Reading substitutions in a minibinder for an Oligella urethralis protein

The target is a predicted transcriptional regulator from Oligella urethralis, or possibly one domain of it: MNKIHRMDSKEKIIKRSGDELSNALDPNGLYRWKELEEHLPIGRDFWHRRVKQGKAPSPIRIGTRCTLWRGSDVMEWLKNPETYQAPG

The starting minibinder is: SEAERRLFREIMGEAEEFVDKYLPDSPEEREFVLSHFRNFSKFYVKGLLSREFIPWFIRATVPDLKSLFPEVSDEVVEELRKLMEYVYLDN

Here is the predicted structure of the unmutated complex.
């Protein structure tokens, strides 16, 4: 028997319409992970697993010191993360 | 808001109970579960997640536990699924 009860505070949250996370992103922006993590509901390891699998956007690498993600690519991922496939 | 903070604390309390019961001996398994609840709930309590994103997150997270930690039993994996559905999906 599952003993987990409905949490009392859940009923009191004022539900906003399911606003998209992408509203916080600039489609033309270039973001380091530290900047993206403020806007995404998942952690670094979750993200990088998906990137390695081609199930999240490939980064843009500038030289040896800079790994970035384009806002428009992240926004595309957010629309359909289960079906997303990185180009190439 | 105070309601969002209270819900966040309640969700994290549920996650802590889960890891204490099912994953008592592994800091890595514990942190996997707690970090996923923490990161996701930060946005969930604010109503920022679409109804399609929530089921996907569960489908993505639950198998990762077994994949990354093969010694975790199928029972524990299923209990994680049940908890995430209870917490994030109205049932």
């Amino acid at each position: 028997m599952n003993k987990i009860h409905r949490m009392d505070s859940k009923e009191k949250i004022i539900k906003r319409s399911g606003d998209e996370l992408s509203n916080a992103l600039d489609p033309n922006g270039l973001y380091r992970w530290k900047e993206l993590e403020e806007h995404l509901p998942i952690g670094r390891d979750f993200w990088h697993r998906r990137v390695k699998q081609g199930k999240a956007p490939s980064p843009i690498r500038i030289g040896t010191r800079c790994t970035l993600w384009r806002g428009s690519d992240v926004m595309e991922w957010l629309k359909n993360p289960e079906t997303y496939q990185a180009p190439g | 808001s105070e309601a969002e903070r209270r819900l966040f604390r309640e969700i994290m309390g549920e996650a802590e109970e889960f890891v204490d019961k099912y994953l008592p001996d592994s800091p890595e398994e514990r942190e996997f579960v707690l970090s996923h609840f923490r990161n996701f709930s930060k946005f969930y309590v604010k109503g920022l997640l679409s109804r399609e994103f929530i089921p996907w997150f569960i489908r993505a997270t639950v198998p990762d536990l077994k994949s990354l930690f093969p010694e975790v039993s199928d029972e524990v994996v299923e209990e994680l699924r049940k908890l995430m559905e209870y917490v994030y999906l109205d049932n």

All structures and substitution effects here are computed predictions, not measurements.

Problem: How does Y to G at binder position 88 change predicted affinity relative to the parent, the best design so far?

Solution: It probably lowers it sharply, and no reliable binding pose emerges. Y88 only grazes target K10, so contacts explain little. Flexible glycine may destabilize helix 4.

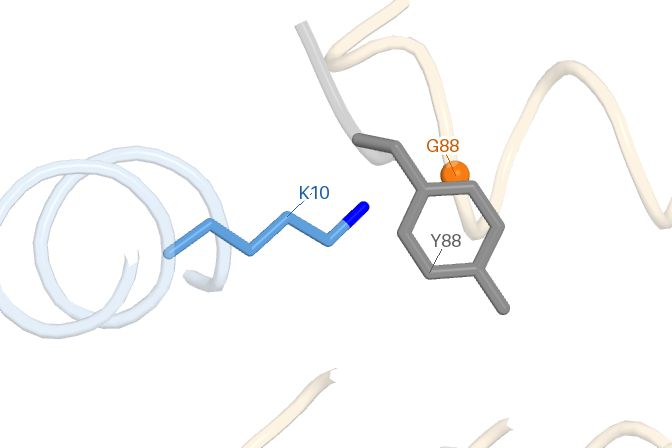
Y to G at position 88 near target K10, with the old side chain gray, the new orange and target residues blue. The close-ups each come from a single predicted structure, whose polar contacts are dashed; a bond that most other predictions lack is treated as absent in the text.

Problem: Is F to P at position 40 worth synthesizing if the goal is tighter predicted binding?

Solution: No, it is predicted to bind far worse, with no dependable pose. F40 rests against target P41, and their backbones share a hydrogen bond. Proline lacks an amide hydrogen and may distort helix 2.

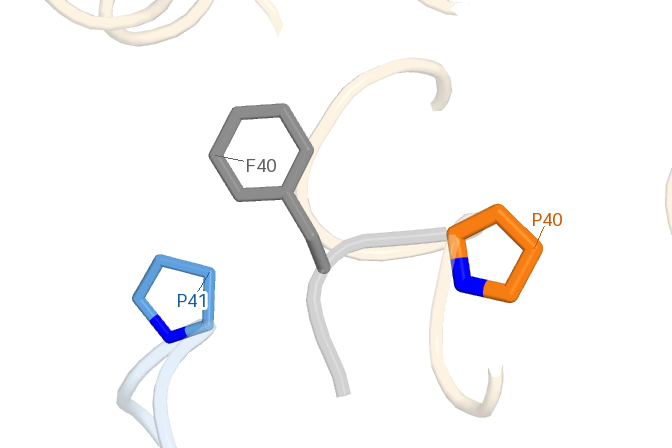
F to P at position 40, overlaid on the parent's pose, with target P41.

Problem: With E to H at position 10 and R to Y at position 59, does the binder hold on as well?

Solution: No, the predicted hold is much weaker and the pose uncertain. In the parent, E10 hydrogen-bonds to target S9 and R59 forms a salt bridge with target E82. Tyrosine cannot supply that charge, but either substitution could be responsible.

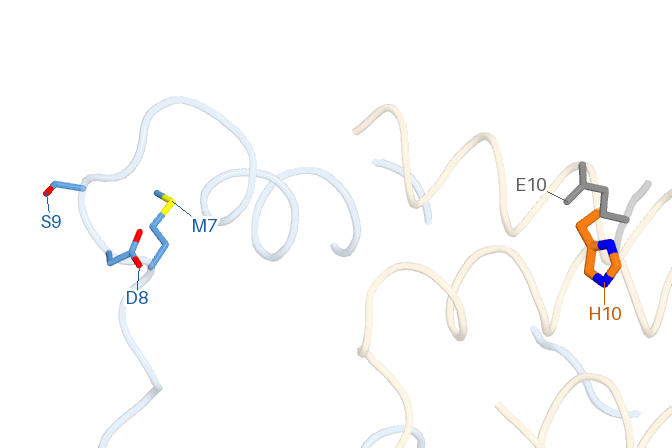
E to H at position 10, with target M7, D8 and S9.

Problem: How do E to F at position 4 and L to N at position 49 change predicted affinity?

Solution: They probably lower it greatly, leaving no trustworthy pose. E4 pairs with target R16, while loop residue L49 lies against target L21 and P41. Losing the charge pair, putting a polar group on a nonpolar patch, or both could explain it.

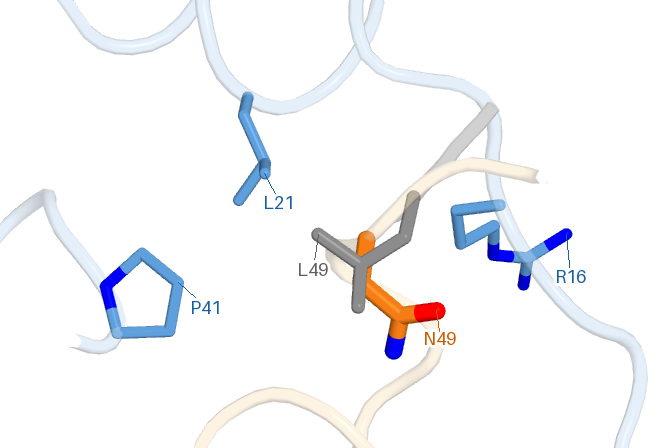
L to N at position 49, with target R16, L21 and P41.

Problem: Is F to W at position 40 with S to D at position 50 worth making?

Solution: No, predicted binding is far worse, without a settled pose. Tryptophan may crowd target P41. Loop residue S50 just brushes target G18, and aspartate there could repel the target's neighboring D19 and E20.

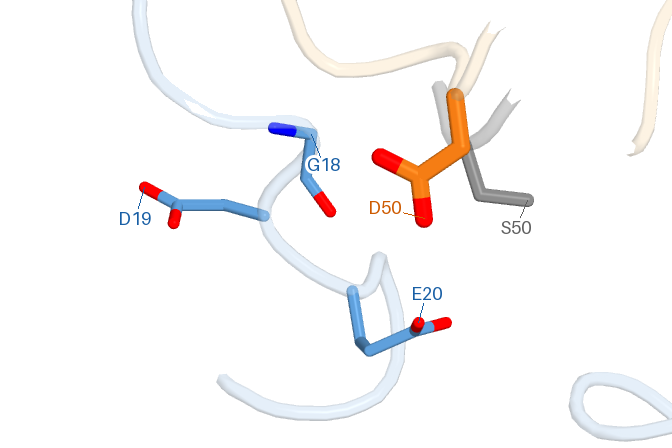
S to D at position 50, overlaid on the parent's pose, with target G18, D19 and E20.

Problem: Does the hold survive A to T at position 3 and F to A at position 57?

Solution: No, it is predicted to weaken greatly, with no reliable pose. A3 hardly reaches target K12 and I13, whereas F57 in helix 3 covers target I42 and F46. Losing that ring is the likelier cause, though it is not tested alone.

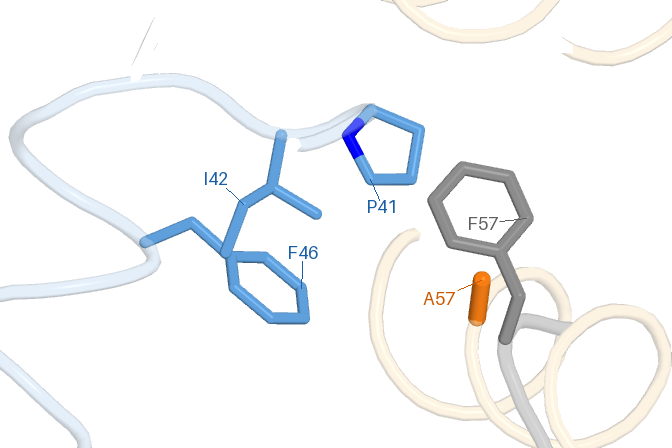
F to A at position 57, with target P41, I42 and F46.

Problem: How does F to S at position 53 change modelled affinity?

Solution: It probably lowers it steeply, and the pose becomes uncertain. F53 in helix 3 nestles against target P41, L78 and P81. Small, polar serine presumably leaves this hydrophobic site unfilled.

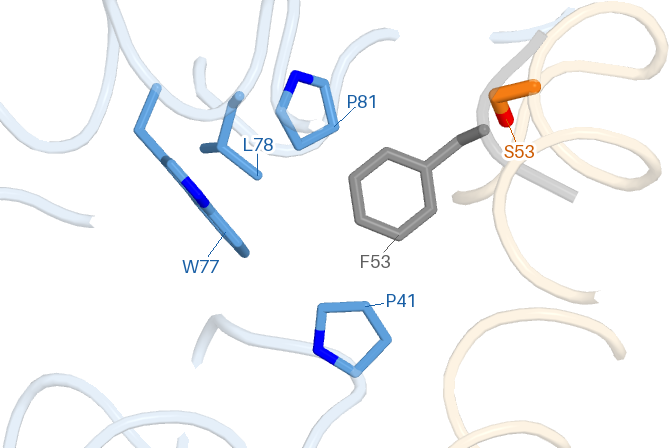
F to S at position 53, overlaid on the parent's pose, with target P41, W77, L78 and P81.

Problem: Is L to W at both positions 7 and 48 worth synthesizing?

Solution: No, it is expected to bind much worse, with no credible pose. L7 in helix 1 meets target S9, K10 and I13, and loop residue L48 meets target L21. Either site may lack room for tryptophan.

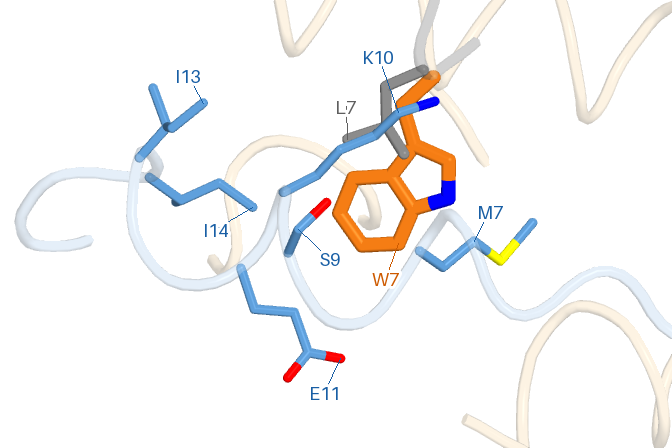
L to W at position 7, with target S9, K10, I13 and their neighbors.

Problem: With L to M at position 83 and Y to E at position 88, does the binder hold on as well?

Solution: No, the modelled hold is far weaker and the pose unresolved. L83 and Y88 only skim target I4 and K10, respectively, so contacts do not explain it. Both candidates replacing Y88 fare badly, hinting at a structural role.

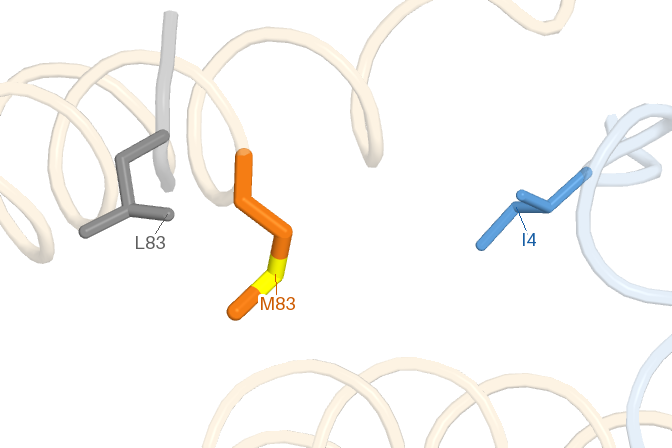
L to M at position 83, with target I4.

Problem: How do E to K at position 52 and W to Y at position 56 change predicted affinity?

Solution: They probably raise it, and this candidate becomes the parent. In helix 3, E52 has no lasting contact, but K52 hydrogen-bonds to target N80. Y56 keeps tryptophan's contacts with target F46, P81 and E82, though not W77. Binder Y44 and D64 gain packing against target K10 and R49, respectively. Neither substitution can be credited alone.

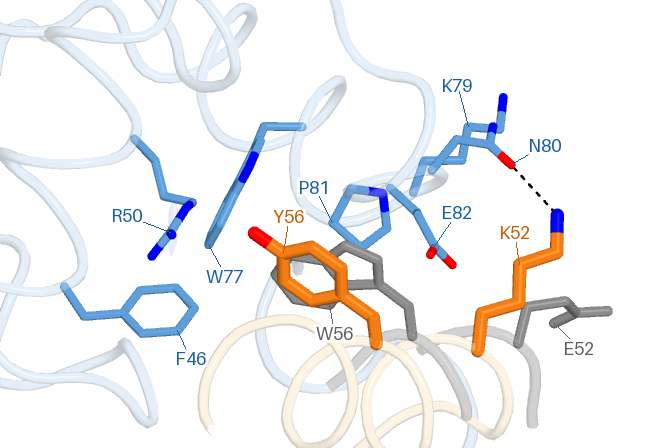
E to K at position 52 and W to Y at position 56, with target F46, W77, N80, P81 and E82.

Problem: Is F to E at position 40 worth making?

Solution: No, it is predicted to bind far worse, with no dependable pose. A carboxylate is likely a poor substitute for phenylalanine against the nonpolar ring of target P41.

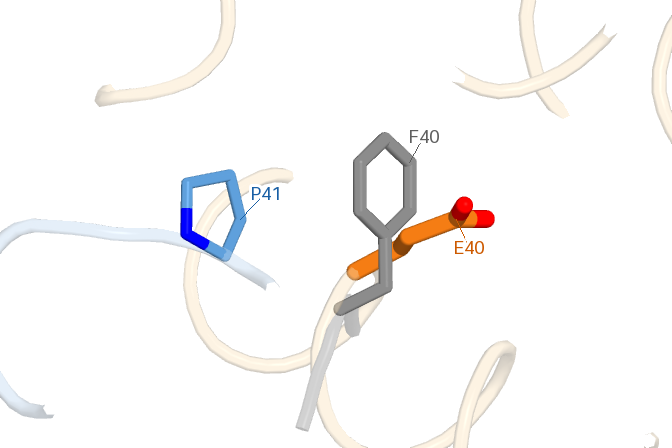
F to E at position 40, with target P41.

Problem: Does the hold survive Y to F at position 44 and Y to W at position 56?

Solution: No, it is predicted to weaken greatly. F44 still touches target K10 and I14, and W56 regains target W77, while binder D64 stops packing against target R49. These small shifts hardly explain the drop, though either tyrosine hydroxyl may matter.

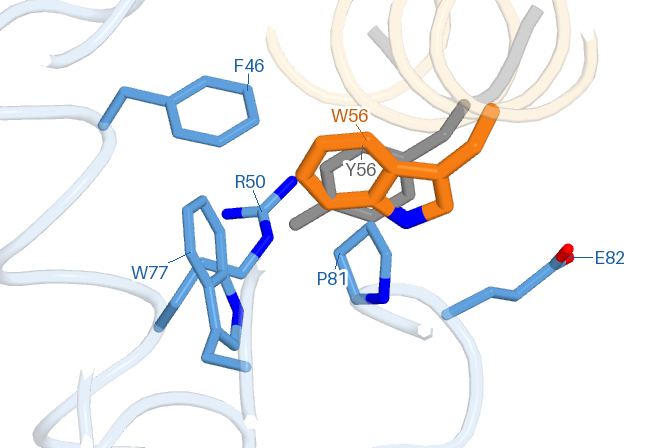
Y to W at position 56, with target F46, W77, P81 and E82.

Problem: How does L to I at position 48 change computed affinity?

Solution: It probably raises it, and the substitution is kept. In this parent L48 rests only on target E20, while I48 also reaches target R16 and L21. Isoleucine's branching may fit the loop better, even though binder Y44 loses target K10.

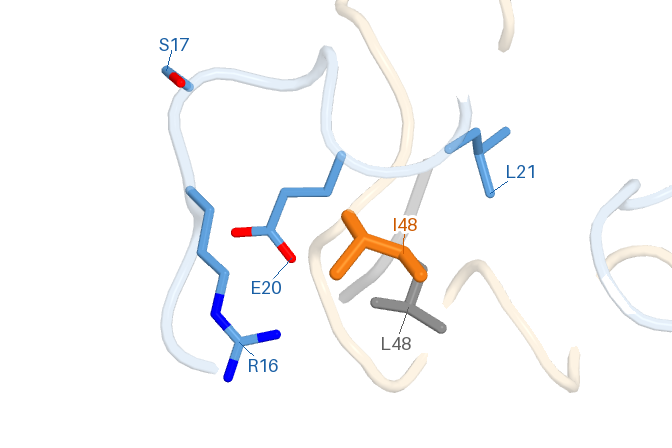
L to I at position 48, with target R16, E20 and L21.

Problem: Is A to E at position 60 worth synthesizing?

Solution: No, it is expected to bind much worse. E60 keeps alanine's contact with target F46 and adds a salt bridge to target R50. However, binder N39 loses target I42, binder F53 loses target L78, and the backbone bond from binder F40 to target P41 disappears. The longer side chain seems to pry the interface open.

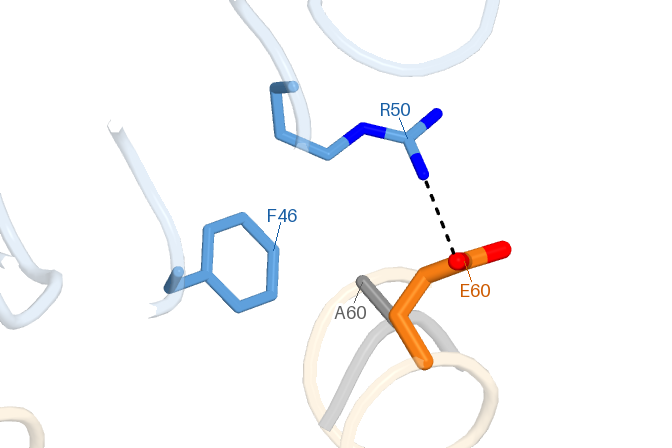
A to E at position 60, with target F46 and R50.

Problem: With N to H at position 39, does the binder hold on as well?

Solution: Yes, about as well in the prediction, and the parent stays. N39 in helix 2 touches target I42, and the larger histidine adds target G43 without evident benefit.

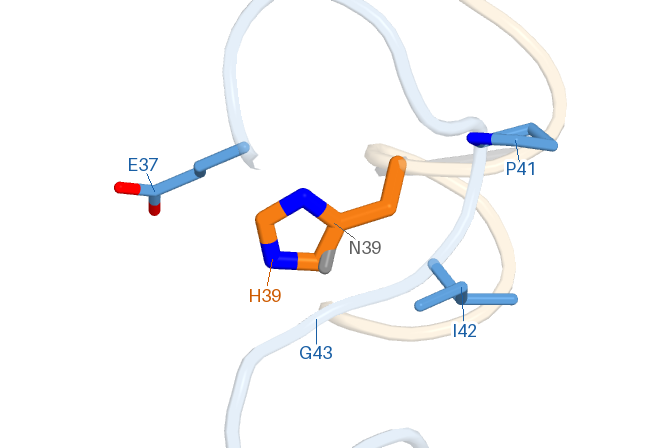
N to H at position 39, with target E37, P41, I42 and G43.

Problem: How do F to L at position 40 and I to L at position 48 change predicted affinity?

Solution: They probably leave it unchanged, and neither is kept. L40 only grazes target P41, without the backbone bond, and L48 retreats to target E20. New contacts may compensate: binder L49 makes a backbone hydrogen bond with target S17, and binder F53 reaches target I42. The bond at position 40 thus seems dispensable here.

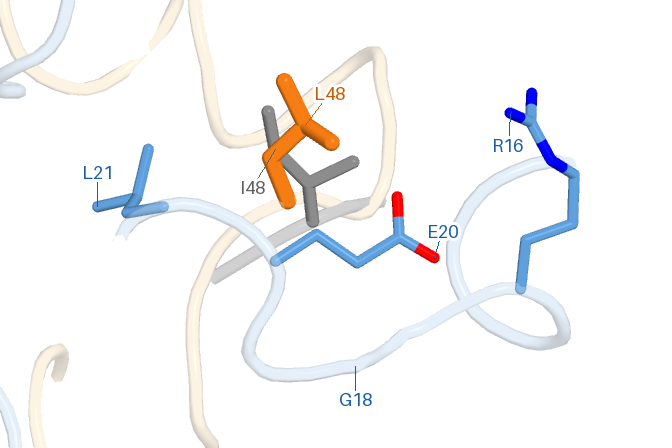
I to L at position 48, with target R16, G18, E20 and L21.

Problem: Is N to H at position 39 with P to R at position 55 worth making?

Solution: Yes, it is predicted to bind better, and it becomes the parent. H39 again meets target I42 and G43, while position 55 has no stable contact before or after. Binder H36 gains a hydrogen bond to target R49, binder K52 gains one to the target's K79 backbone, and binder F43 reaches target E38, though binder I48 loses target L21. Since H39 alone is neutral, R55 appears to help, alone or with it, perhaps because removing proline reshapes helix 3.

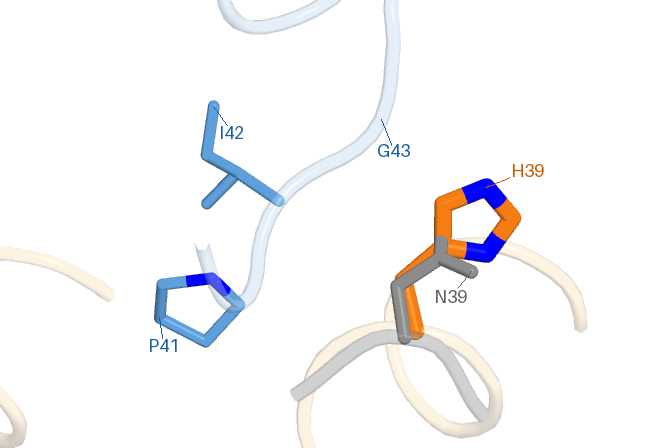
N to H at position 39, with target P41, I42 and G43.

Problem: Does the hold survive R to K at position 6?

Solution: Yes, the predicted hold is about the same, and the parent stays. R6 has no lasting contact, and K6 merely brushes target S9. New packing on target M7 and I13 elsewhere brings no clear gain.

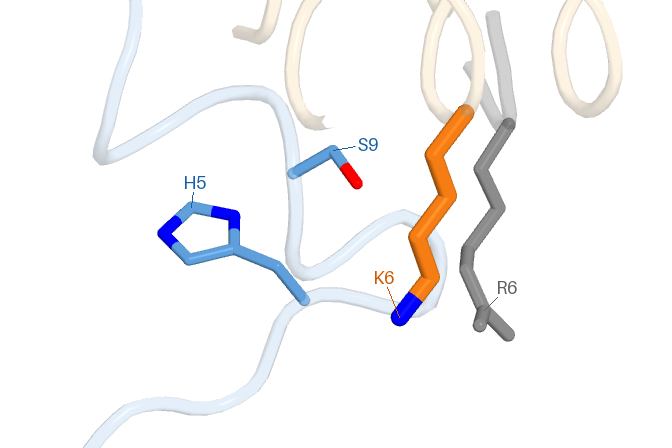
R to K at position 6, with target H5 and S9.

Problem: How does E to D at position 10 change modelled affinity?

Solution: It probably leaves it unchanged, so it is not kept. E10 now only skims target R6. The shorter D10 lies against it and hydrogen-bonds to target S9, and binder G13 and E14 also reach target R6. These helix 1 contacts apparently add little.

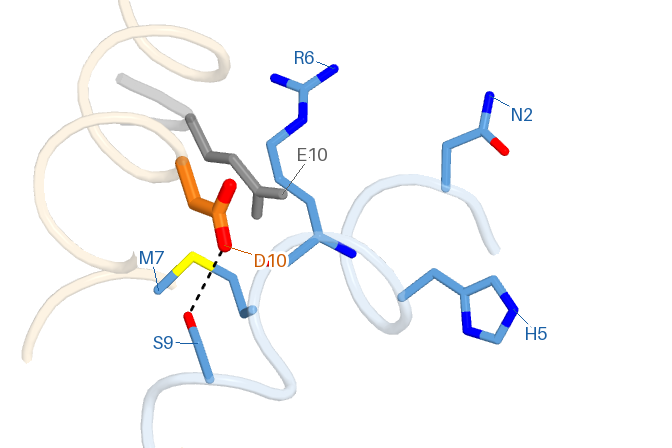
E to D at position 10, with target R6 and S9.

The best design carries N to H at position 39, L to I at 48, E to K at 52, P to R at 55 and W to Y at 56. It is predicted to bind far better than the start, with a confidently modelled interface: SEAERRLFREIMGEAEEFVDKYLPDSPEEREFVLSHFRHFSKFYVKGILSRKFIRYFIRATVPDLKSLFPEVSDEVVEELRKLMEYVYLDN

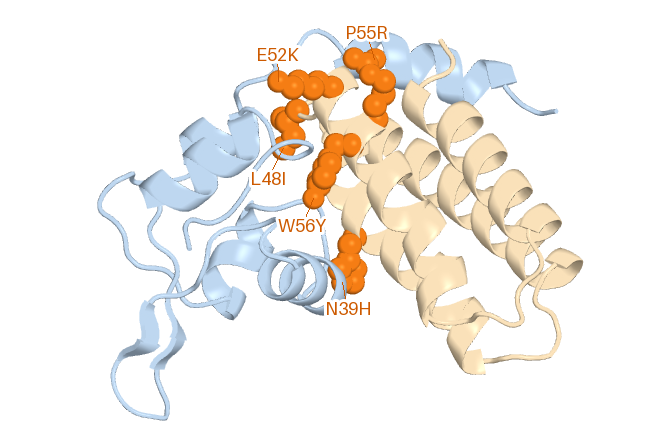
The final complex, with the target pale blue, the binder pale orange and substituted side chains as orange spheres.

The predictions favor a hydrophobic center, with binder F40, F43, L49, F53 and F57 covering target L21, P41, I42, F46 and L78. Position 53 wants a large nonpolar side chain, and position 40 a nonpolar one, with leucine tolerated in one pairing. They also favor isoleucine at 48, tyrosines at 44 and 56, and a small residue at 60 against target F46.

Around that center, the best design keeps polar partners: binder K52 for target K79 and N80, binder R59 for target E82, binder H36 for target R49, and binder D64 for target R49 and R50. Arginine is favored over proline at 55, at least alongside H39.

The predictions argue against proline or glutamate at 40, glutamate at 60 and replacing Y88, and they suggest caution with added tryptophans. A new salt bridge is a poor trade if it disturbs the packing around target P41.